Changes to a minibinder against an endoribonuclease L-PSP/chorismate mutase-like protein

The target is an endoribonuclease L-PSP/chorismate mutase-like domain-containing protein from Alphaproteobacteria.

Target sequence: MSNFLSEKLNTLNVFKNSKQTSLANYRPYVITKNLVFISGQLPIKEKTLLHTGKVGKNISIVETKKSLEIATYNLLWTLSDAIDEYKNVKNTKCINLKGYLNCINNFDEHSLLFNTASDIIIEILGVENGSHSRSVIGVNSLPKNSPVEIDGVFSLIK

Starting minibinder: SPRILTDTERLYLGGLRAALEDGASRELIVRHAREALEQGVRVEDIRRVFQANPNYSDGDFQDVLRRARA

Predicted starting complex, target first:
């Protein structure tokens, strides 16, 4: 099935991971009323992480931005699945993004770095629908030694 | 007085500063400096990041700069 978001991602040649059976006791997203809560996305492409390690240590700024791009597109593909499930969605608005950076303690440019993700959301959804609230924090570790993780909340408008 | 940095300059200098403070390997420090230079960060601003850290000499800065430009 296709929708306005999946069509846009396809037109931009954004890579889509193949579907896989969940191996966890939680879901990729949960829809309640018109809000979709999307589980944290790692920068996985073709079943592997592009980079592993800590931002500011073995992971450069350029490598982190590439990882954020992949994770953001994974978030958008997951959102497109929720759009299909909810049905008849004509519009979606990004409510909130949370960024988690596996970074060294003295790195302090989380906000500027995470603009990589925010800019993609705004470009794909437009300024009105893509403008969002957010938090970006450093964390001690992330699953699979990922340098970044992103989750989000979106509204679905019929 | 110090120059007002662009967002891009602040991000890449921030990455370099953090790597120096963490005691990153010379190879990683060179990579951070190279990325900063590729983004248009000025050599003088990179030097200031090194000067602000007592664990690095001007010789360290010159070595890093030479390798980053290679």
């Amino acid at each position: 099935m296709s929708n306005f978001l999946s069509e846009k991602l396809n037109t931009l040649n954004v890579f889509k991971n193949s579907k896989q059976t969940s191996l966890a006791n939680y879901r990729p997203y949960v829809i309640t009323k018109n809000l979709v809560f999307i589980s944290g996305q790692l920068p996985i492409k073709e079943k592997t992480l592009l980079h592993t390690g800590k931002v500011g240590k073995n992971i450069s700024i350029v490598e982190t931005k590439k990882s954020l791009e992949i994770a953001t597109y994974n978030l958008l593909w997951t959102l497109s699945d929720a759009i299909d499930e909810y049905k008849n969605v004509k519009n979606t608005k990004c409510i909130n993004l949370k960024g988690y950076l596996n970074c060294i303690n003295n790195f302090d440019e989380h906000s500027l770095l995470f603009n990589t993700a925010s800019d993609i959301i705004i470009e794909i959804l437009g300024v009105e629908n893509g403008s969002h609230s957010r938090s970006v924090i450093g964390v001690n570790s992330l699953p699979k030694n990922s340098p970044v993780e992103i989750d989000g909340v979106f509204s679905l408008i019929k | 007085s110090p120059r007002i940095l662009t967002d891009t300059e602040r991000l890449y200098l921030g990455g370099l500063r953090a790597a120096l403070e963490d005691g990153a390997s010379r190879e990683l420090i060179v990579r951070h400096a190279r990325e900063a230079l590729e983004q248009g960060v000025r050599v003088e601003d990179i030097r200031r990041v090194f000067q602000a850290n007592p664990n690095y000499s001007d010789g360290d800065f010159q070595d890093v700069l030479r390798r980053a430009r290679a």

All structures here are computer models, and every effect on binding is predicted from them rather than measured.

The first mutant, E35H in helix 2 of the binder, shows a loss of predicted affinity. Glu35 hydrogen bonds to the target's Ser60 and to the backbone of Ile61 and Val62, where a target helix begins. His35 still touches Val62 but makes none of these bonds. A carboxylate suits the exposed backbone NH groups at the start of a helix, which probably explains the loss. The starting design remains the baseline.

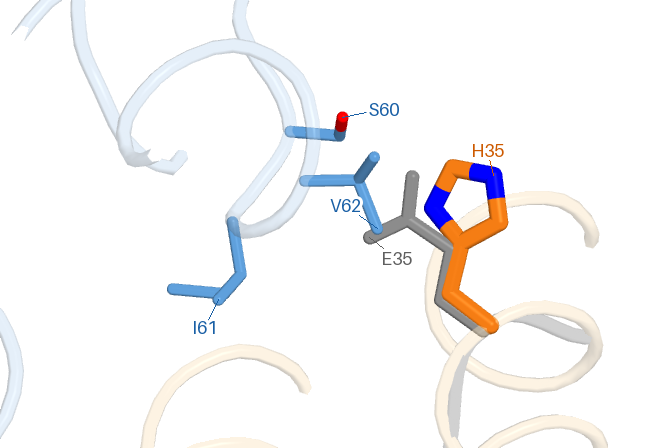
E35H beside target Ser60, Ile61 and Val62, with the old side chain in gray, the new one in orange and target residues in blue. The close-ups each come from a single predicted structure, whose polar contacts are dashed; some don't hold up in repeat predictions, and the text doesn't count them.

In helix 1, the D22E change increases the binder's predicted affinity. Both side chains rest against the target's Ile104. Elsewhere, binder Leu28 and His32 gain contact with target Ser60, while His32 leaves target Gly56. The longer glutamate may let the binder settle differently, though the contacts give no clear cause. D22E joins the baseline.

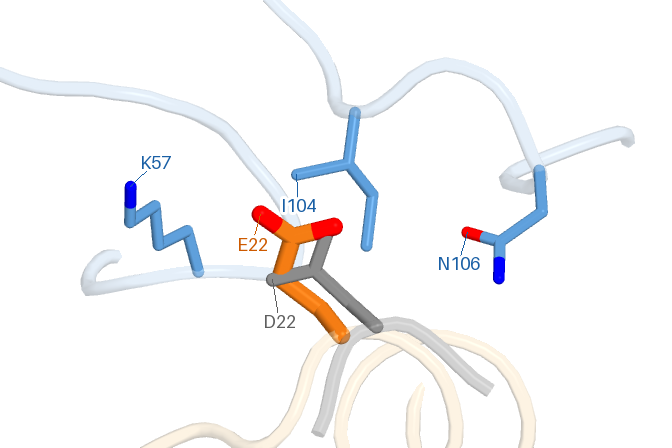
D22E with target Lys57, Ile104 and Asn106.

Built into this baseline, G15A in helix 1 is predicted to loosen binding. Gly15 only grazes the target's Ile61 and Phe107, whereas alanine sits against Ile61, and binder Leu11 now reaches Phe107. On helix 2, however, Leu28 and His32 lose their new contact with target Ser60. The added methyl may help locally at a greater cost to the other helix, and the change is set aside.

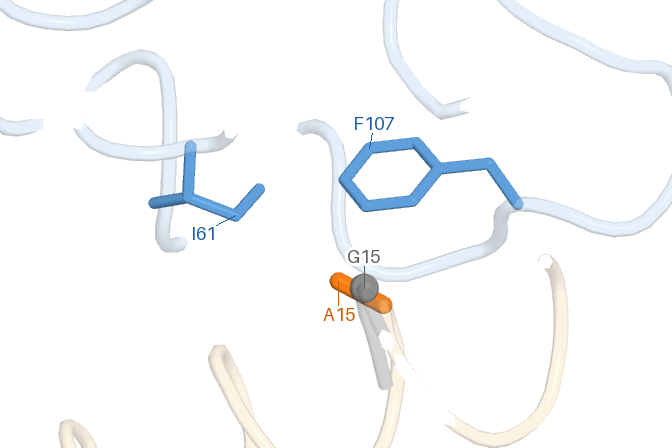
G15A with target Ile61 and Phe107.

The L11I mutant, also in helix 1, is computed to be far worse than the baseline. Leu11 lies on a hydrophobic patch formed by the target's Ile61, Leu112 and Leu113. Isoleucine touches the same residues, but binder Leu28 and His32 come away from target Ser60. Since the two side chains are equal in size, shape is the likely problem: isoleucine branches next to the backbone and may fit the patch less well. Leu11 stays.

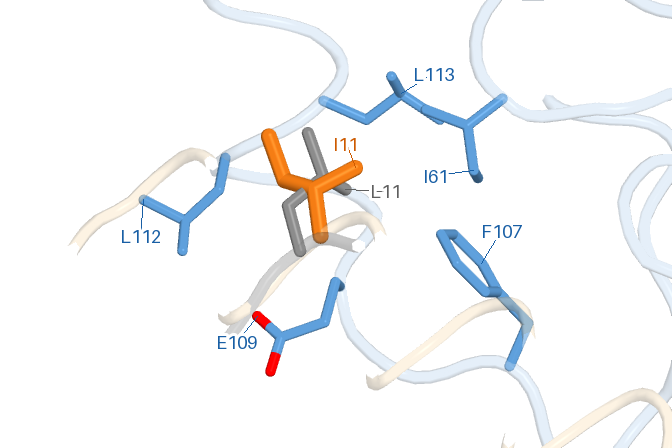
L11I among target Ile61, Phe107, Glu109, Leu112 and Leu113.

If R31N is introduced in helix 2, binding is expected to suffer. Arg31 forms a salt bridge with the target's Glu63, while the short, neutral asparagine only brushes target Ser60. Binder Leu28 also loses target Lys57 and Ser60, and binder His32 shifts from Ser60 to Gly56. The position seems to need arginine's reach and charge, so Arg31 is kept.

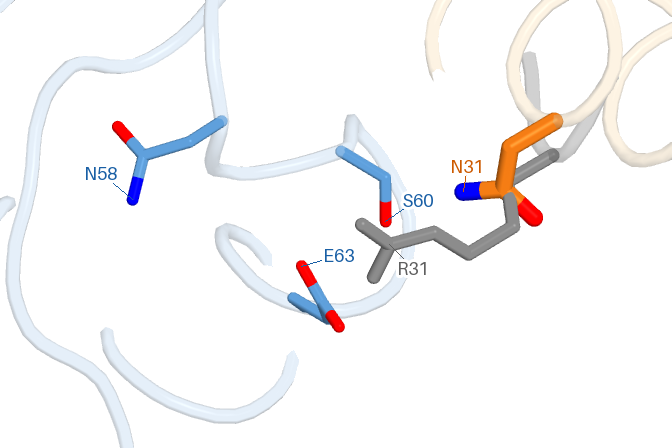
R31N with target Asn58, Ser60 and Glu63.

With L28M in helix 2, modelled binding is stronger than for the baseline. Methionine keeps leucine's contacts with the target's Lys57, Asn58 and Ser60 and adds Ile59. Nearby, binder His32 trades its contact with Ser60 for a hydrogen bond to the backbone of target Gly56. A flexible, unbranched side chain plausibly follows this loop more closely. L28M is carried forward alongside D22E.

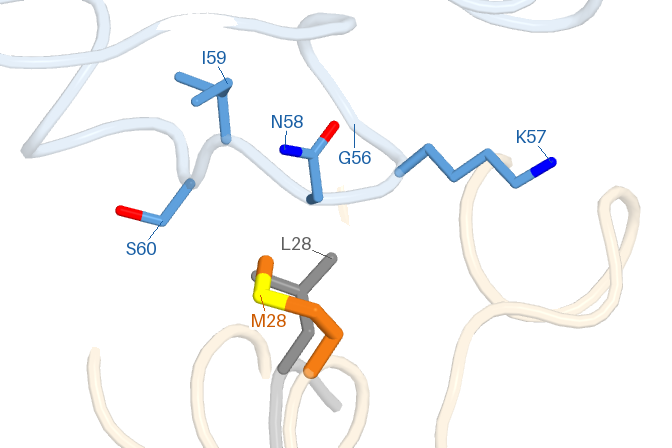
L28M along the target loop from Gly56 to Ser60.

The A18V mutant in helix 1 brings a drop in predicted affinity. Ala18 nestles against the target's Ile104, Asn106 and Phe107, and valine adds Gly56 to these. Although binder His32 regains target Ser60, other binder residues give ground: Arg17 loses its bond to the Asn106 backbone, Glu21 its packing against Asn106, and Met28 its contact with target Lys57. Valine may be too bulky for so close an approach, and alanine is retained.

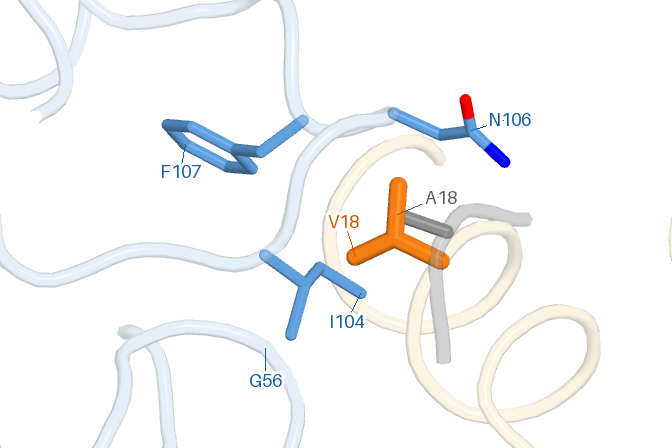
A18V with target Gly56, Ile104, Asn106 and Phe107.

In helix 2, the E27D change leaves the binder's predicted affinity about where it was. Neither residue makes a lasting contact with the target, so shortening the side chain while keeping its charge presumably matters little to the interface. The baseline keeps Glu27.

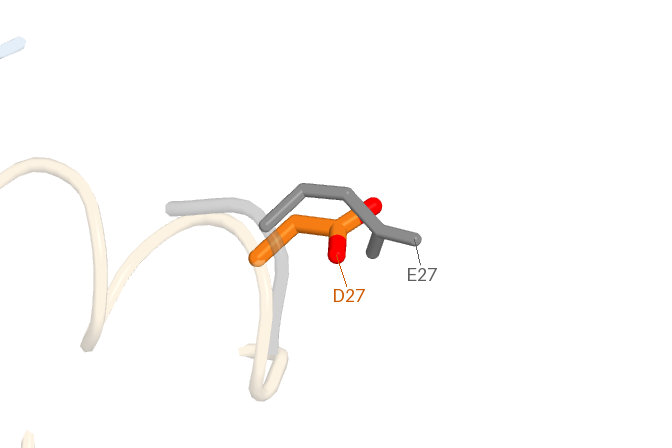
E27D, with no target residue near enough to be drawn.

Made in the baseline, R10F in helix 1 weakens modelled binding. Arg10 pairs its charge with the target's Glu109 and also lies against Leu112. Phenylalanine cannot form the salt bridge and only skims both residues. A hydrophobic ring appears to be a poor substitute for a long side chain offering both packing and charge, so Arg10 remains.

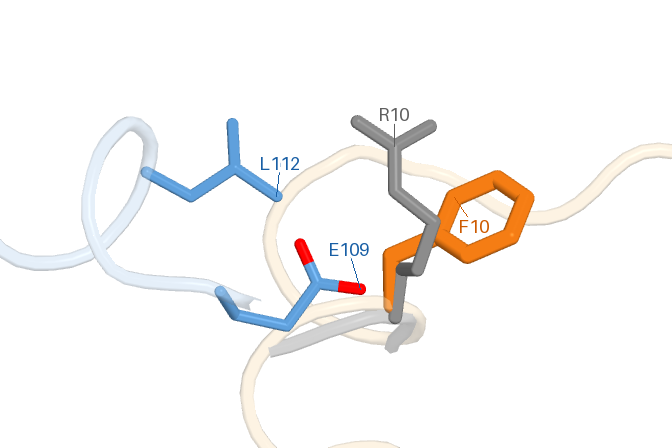
R10F with target Glu109 and Leu112.

Compared with the baseline, L11V is predicted to bind worse. Valine still meets the target's Ile61, Leu112 and Leu113, so the contacts alone do not explain the result. It is shorter than leucine, branches next to the backbone as isoleucine does, and is less favorable in a helix, any of which could contribute. The change is dropped.

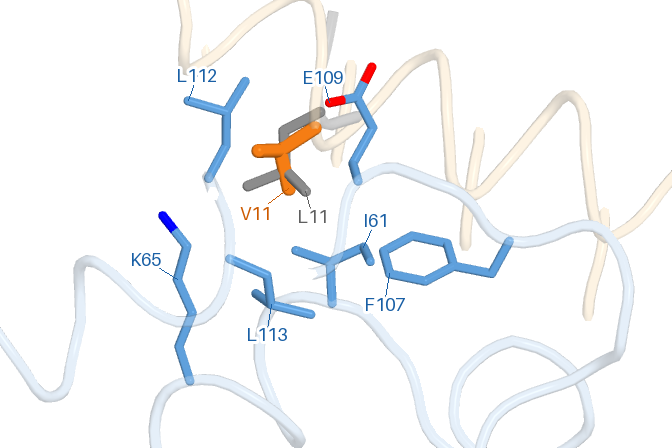
L11V among target Ile61, Lys65, Phe107, Glu109, Leu112 and Leu113.

If L11E is introduced instead, the prediction is a large impairment of binding. Glutamate forms a salt bridge with the target's Lys65, hydrogen bonds to the Leu113 backbone and still touches Leu112, and binder Tyr12 also reaches Lys65. But leucine's packing against target Ile61 and Leu113 is gone, binder Glu21 stops packing against target Asn106, and binder His32 loses its bond to target Gly56. The new polar contacts probably cannot repay the cost of putting a charge on a hydrophobic patch. Leucine is kept.

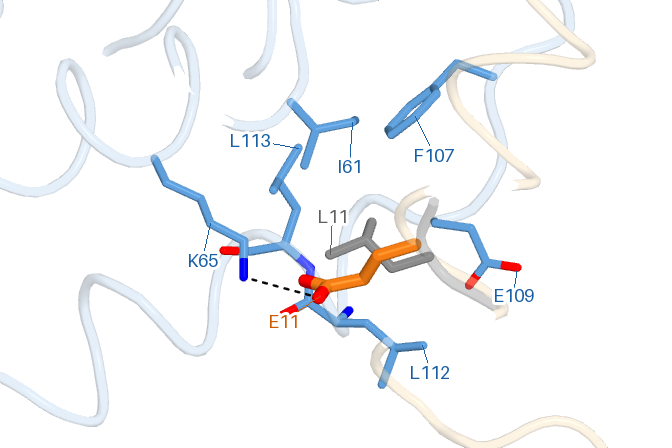
L11E among target Ile61, Lys65, Phe107, Glu109, Leu112 and Leu113.

With R17T in helix 1, predicted binding is weaker than for the baseline. Arg17 holds a target loop through a hydrogen bond to the backbone of Asn106 and a salt bridge with Asp108. Threonine has no consistent contact with the target, most likely because it is short and uncharged. Arg17 stays.

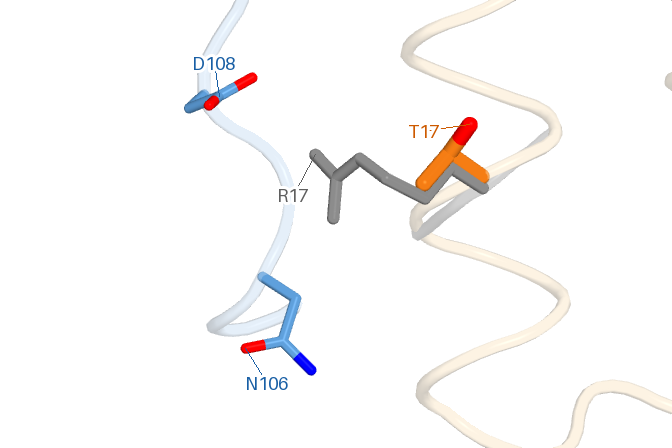
R17T with target Asn106 and Asp108.

The L11F mutant shows a large loss of predicted affinity. Where leucine sits against the target's Ile61, Leu112 and Leu113, the phenylalanine mutant cannot be placed reliably, so there are no new contacts to interpret. The rigid ring may simply be too large. Taken with isoleucine, valine and glutamate, it suggests that the patch selects for leucine's shape as well as its hydrophobicity. The baseline is unchanged.

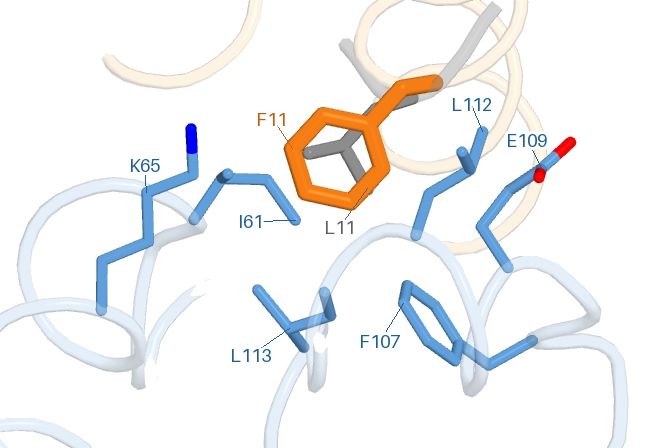
L11F among target Ile61, Lys65, Phe107, Glu109, Leu112 and Leu113.

In the binder that now carries Met28, the G15A change increases predicted affinity. As before, alanine turns a glancing contact with target Ile61 into real packing, and binder Leu11 gains target Phe107. This time helix 2 loses nothing. Binder Glu22 also meets target Asn105 and hydrogen bonds to Asn106, although binder Ala18 and Glu21 stop packing against Asn106. The two G15A mutants differ only by L28M, so methionine may accommodate a small shift that leucine could not. G15A enters the baseline.

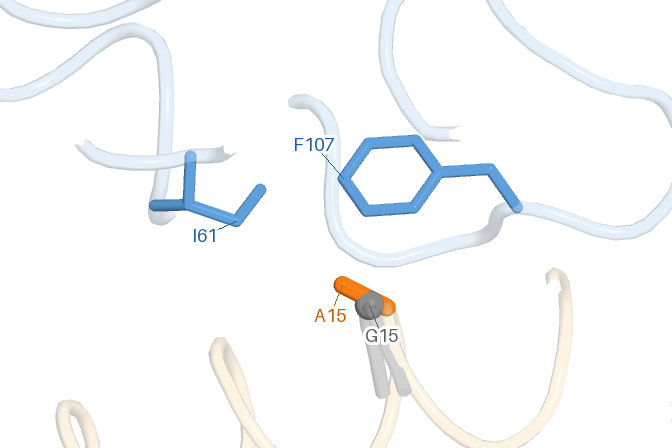
G15A beside target Ile61 and Phe107.

Added to the new baseline, A19S in helix 1 roughly preserves modelled binding. Alanine and serine alike make only faint contact with the target's Gly56 and Ile104, and the hydroxyl finds no hydrogen-bond partner on the target. The position appears to lie at the rim of the interface, and Ala19 is retained.

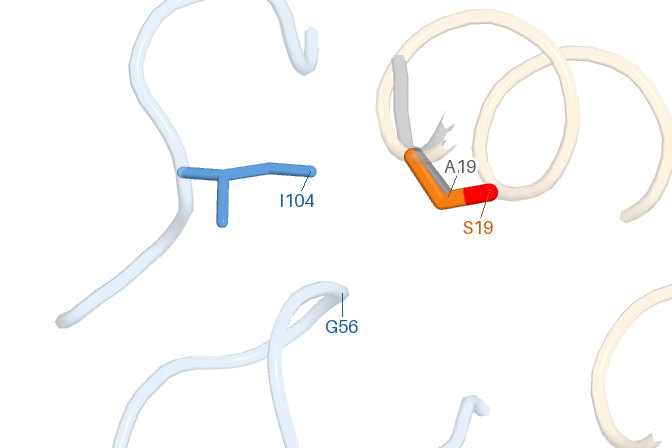
A19S with target Gly56 and Ile104.

The A52R mutant in helix 3 is computed to be about equivalent to the baseline. Neither alanine nor the much longer arginine engages the target steadily, which probably explains why the added charge has so little effect. The change is not adopted.

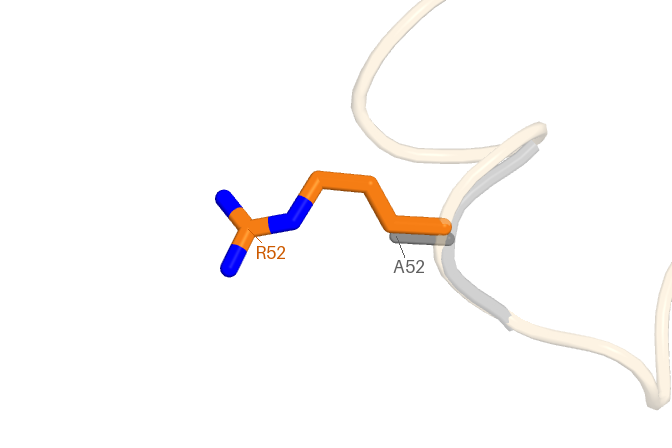
A52R, with no target residue close enough to be shown.

The best design overall carries G15A, D22E and L28M. It is predicted to bind far better than the starting design, and its interface is modelled with confidence.

Final sequence: SPRILTDTERLYLGALRAALEEGASREMIVRHAREALEQGVRVEDIRRVFQANPNYSDGDFQDVLRRARA

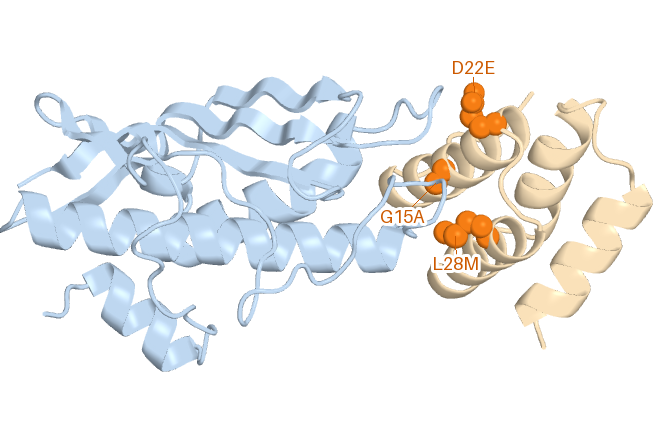
The whole final complex, with the target in pale blue, the binder in pale orange and the side chains that differ from the start as orange spheres.

The predictions favor a binder that meets this target with helices 1 and 2 and places leucine at position 11, against the target's Ile61, Phe107, Leu112 and Leu113. Binder Asp7 and Tyr12 flank that patch, though neither is varied here. Around it, the models favor long charged side chains with specific partners: Arg10 for target Glu109, Arg17 for target Asp108 and the Asn106 backbone, Arg31 for target Glu63, and Glu35 for target Ser60 and the backbone of Ile61 and Val62.

Along the target's loops, the predictions prefer reach and flexibility, with binder Glu22 against Ile104 to Asn106 and binder Met28 against Lys57, Asn58 and Ser60. Binder Glu21 and His32 add hydrogen bonds to target Asn106 and Gly56, respectively. Alanine suits the close approaches at binder positions 18 and 15, the latter helping with Met28 present but not with Leu28, so a rejected change can deserve another look once the baseline moves.

The changes to avoid, by these predictions, are beta-branched, aromatic or acidic residues at position 11, extra bulk at 18, and replacements that give up the arginine salt bridges or the hydrogen bonds of Glu35. The changes tried at binder positions 19, 27 and 52, which have little or no contact with the target, make no clear difference to predicted binding.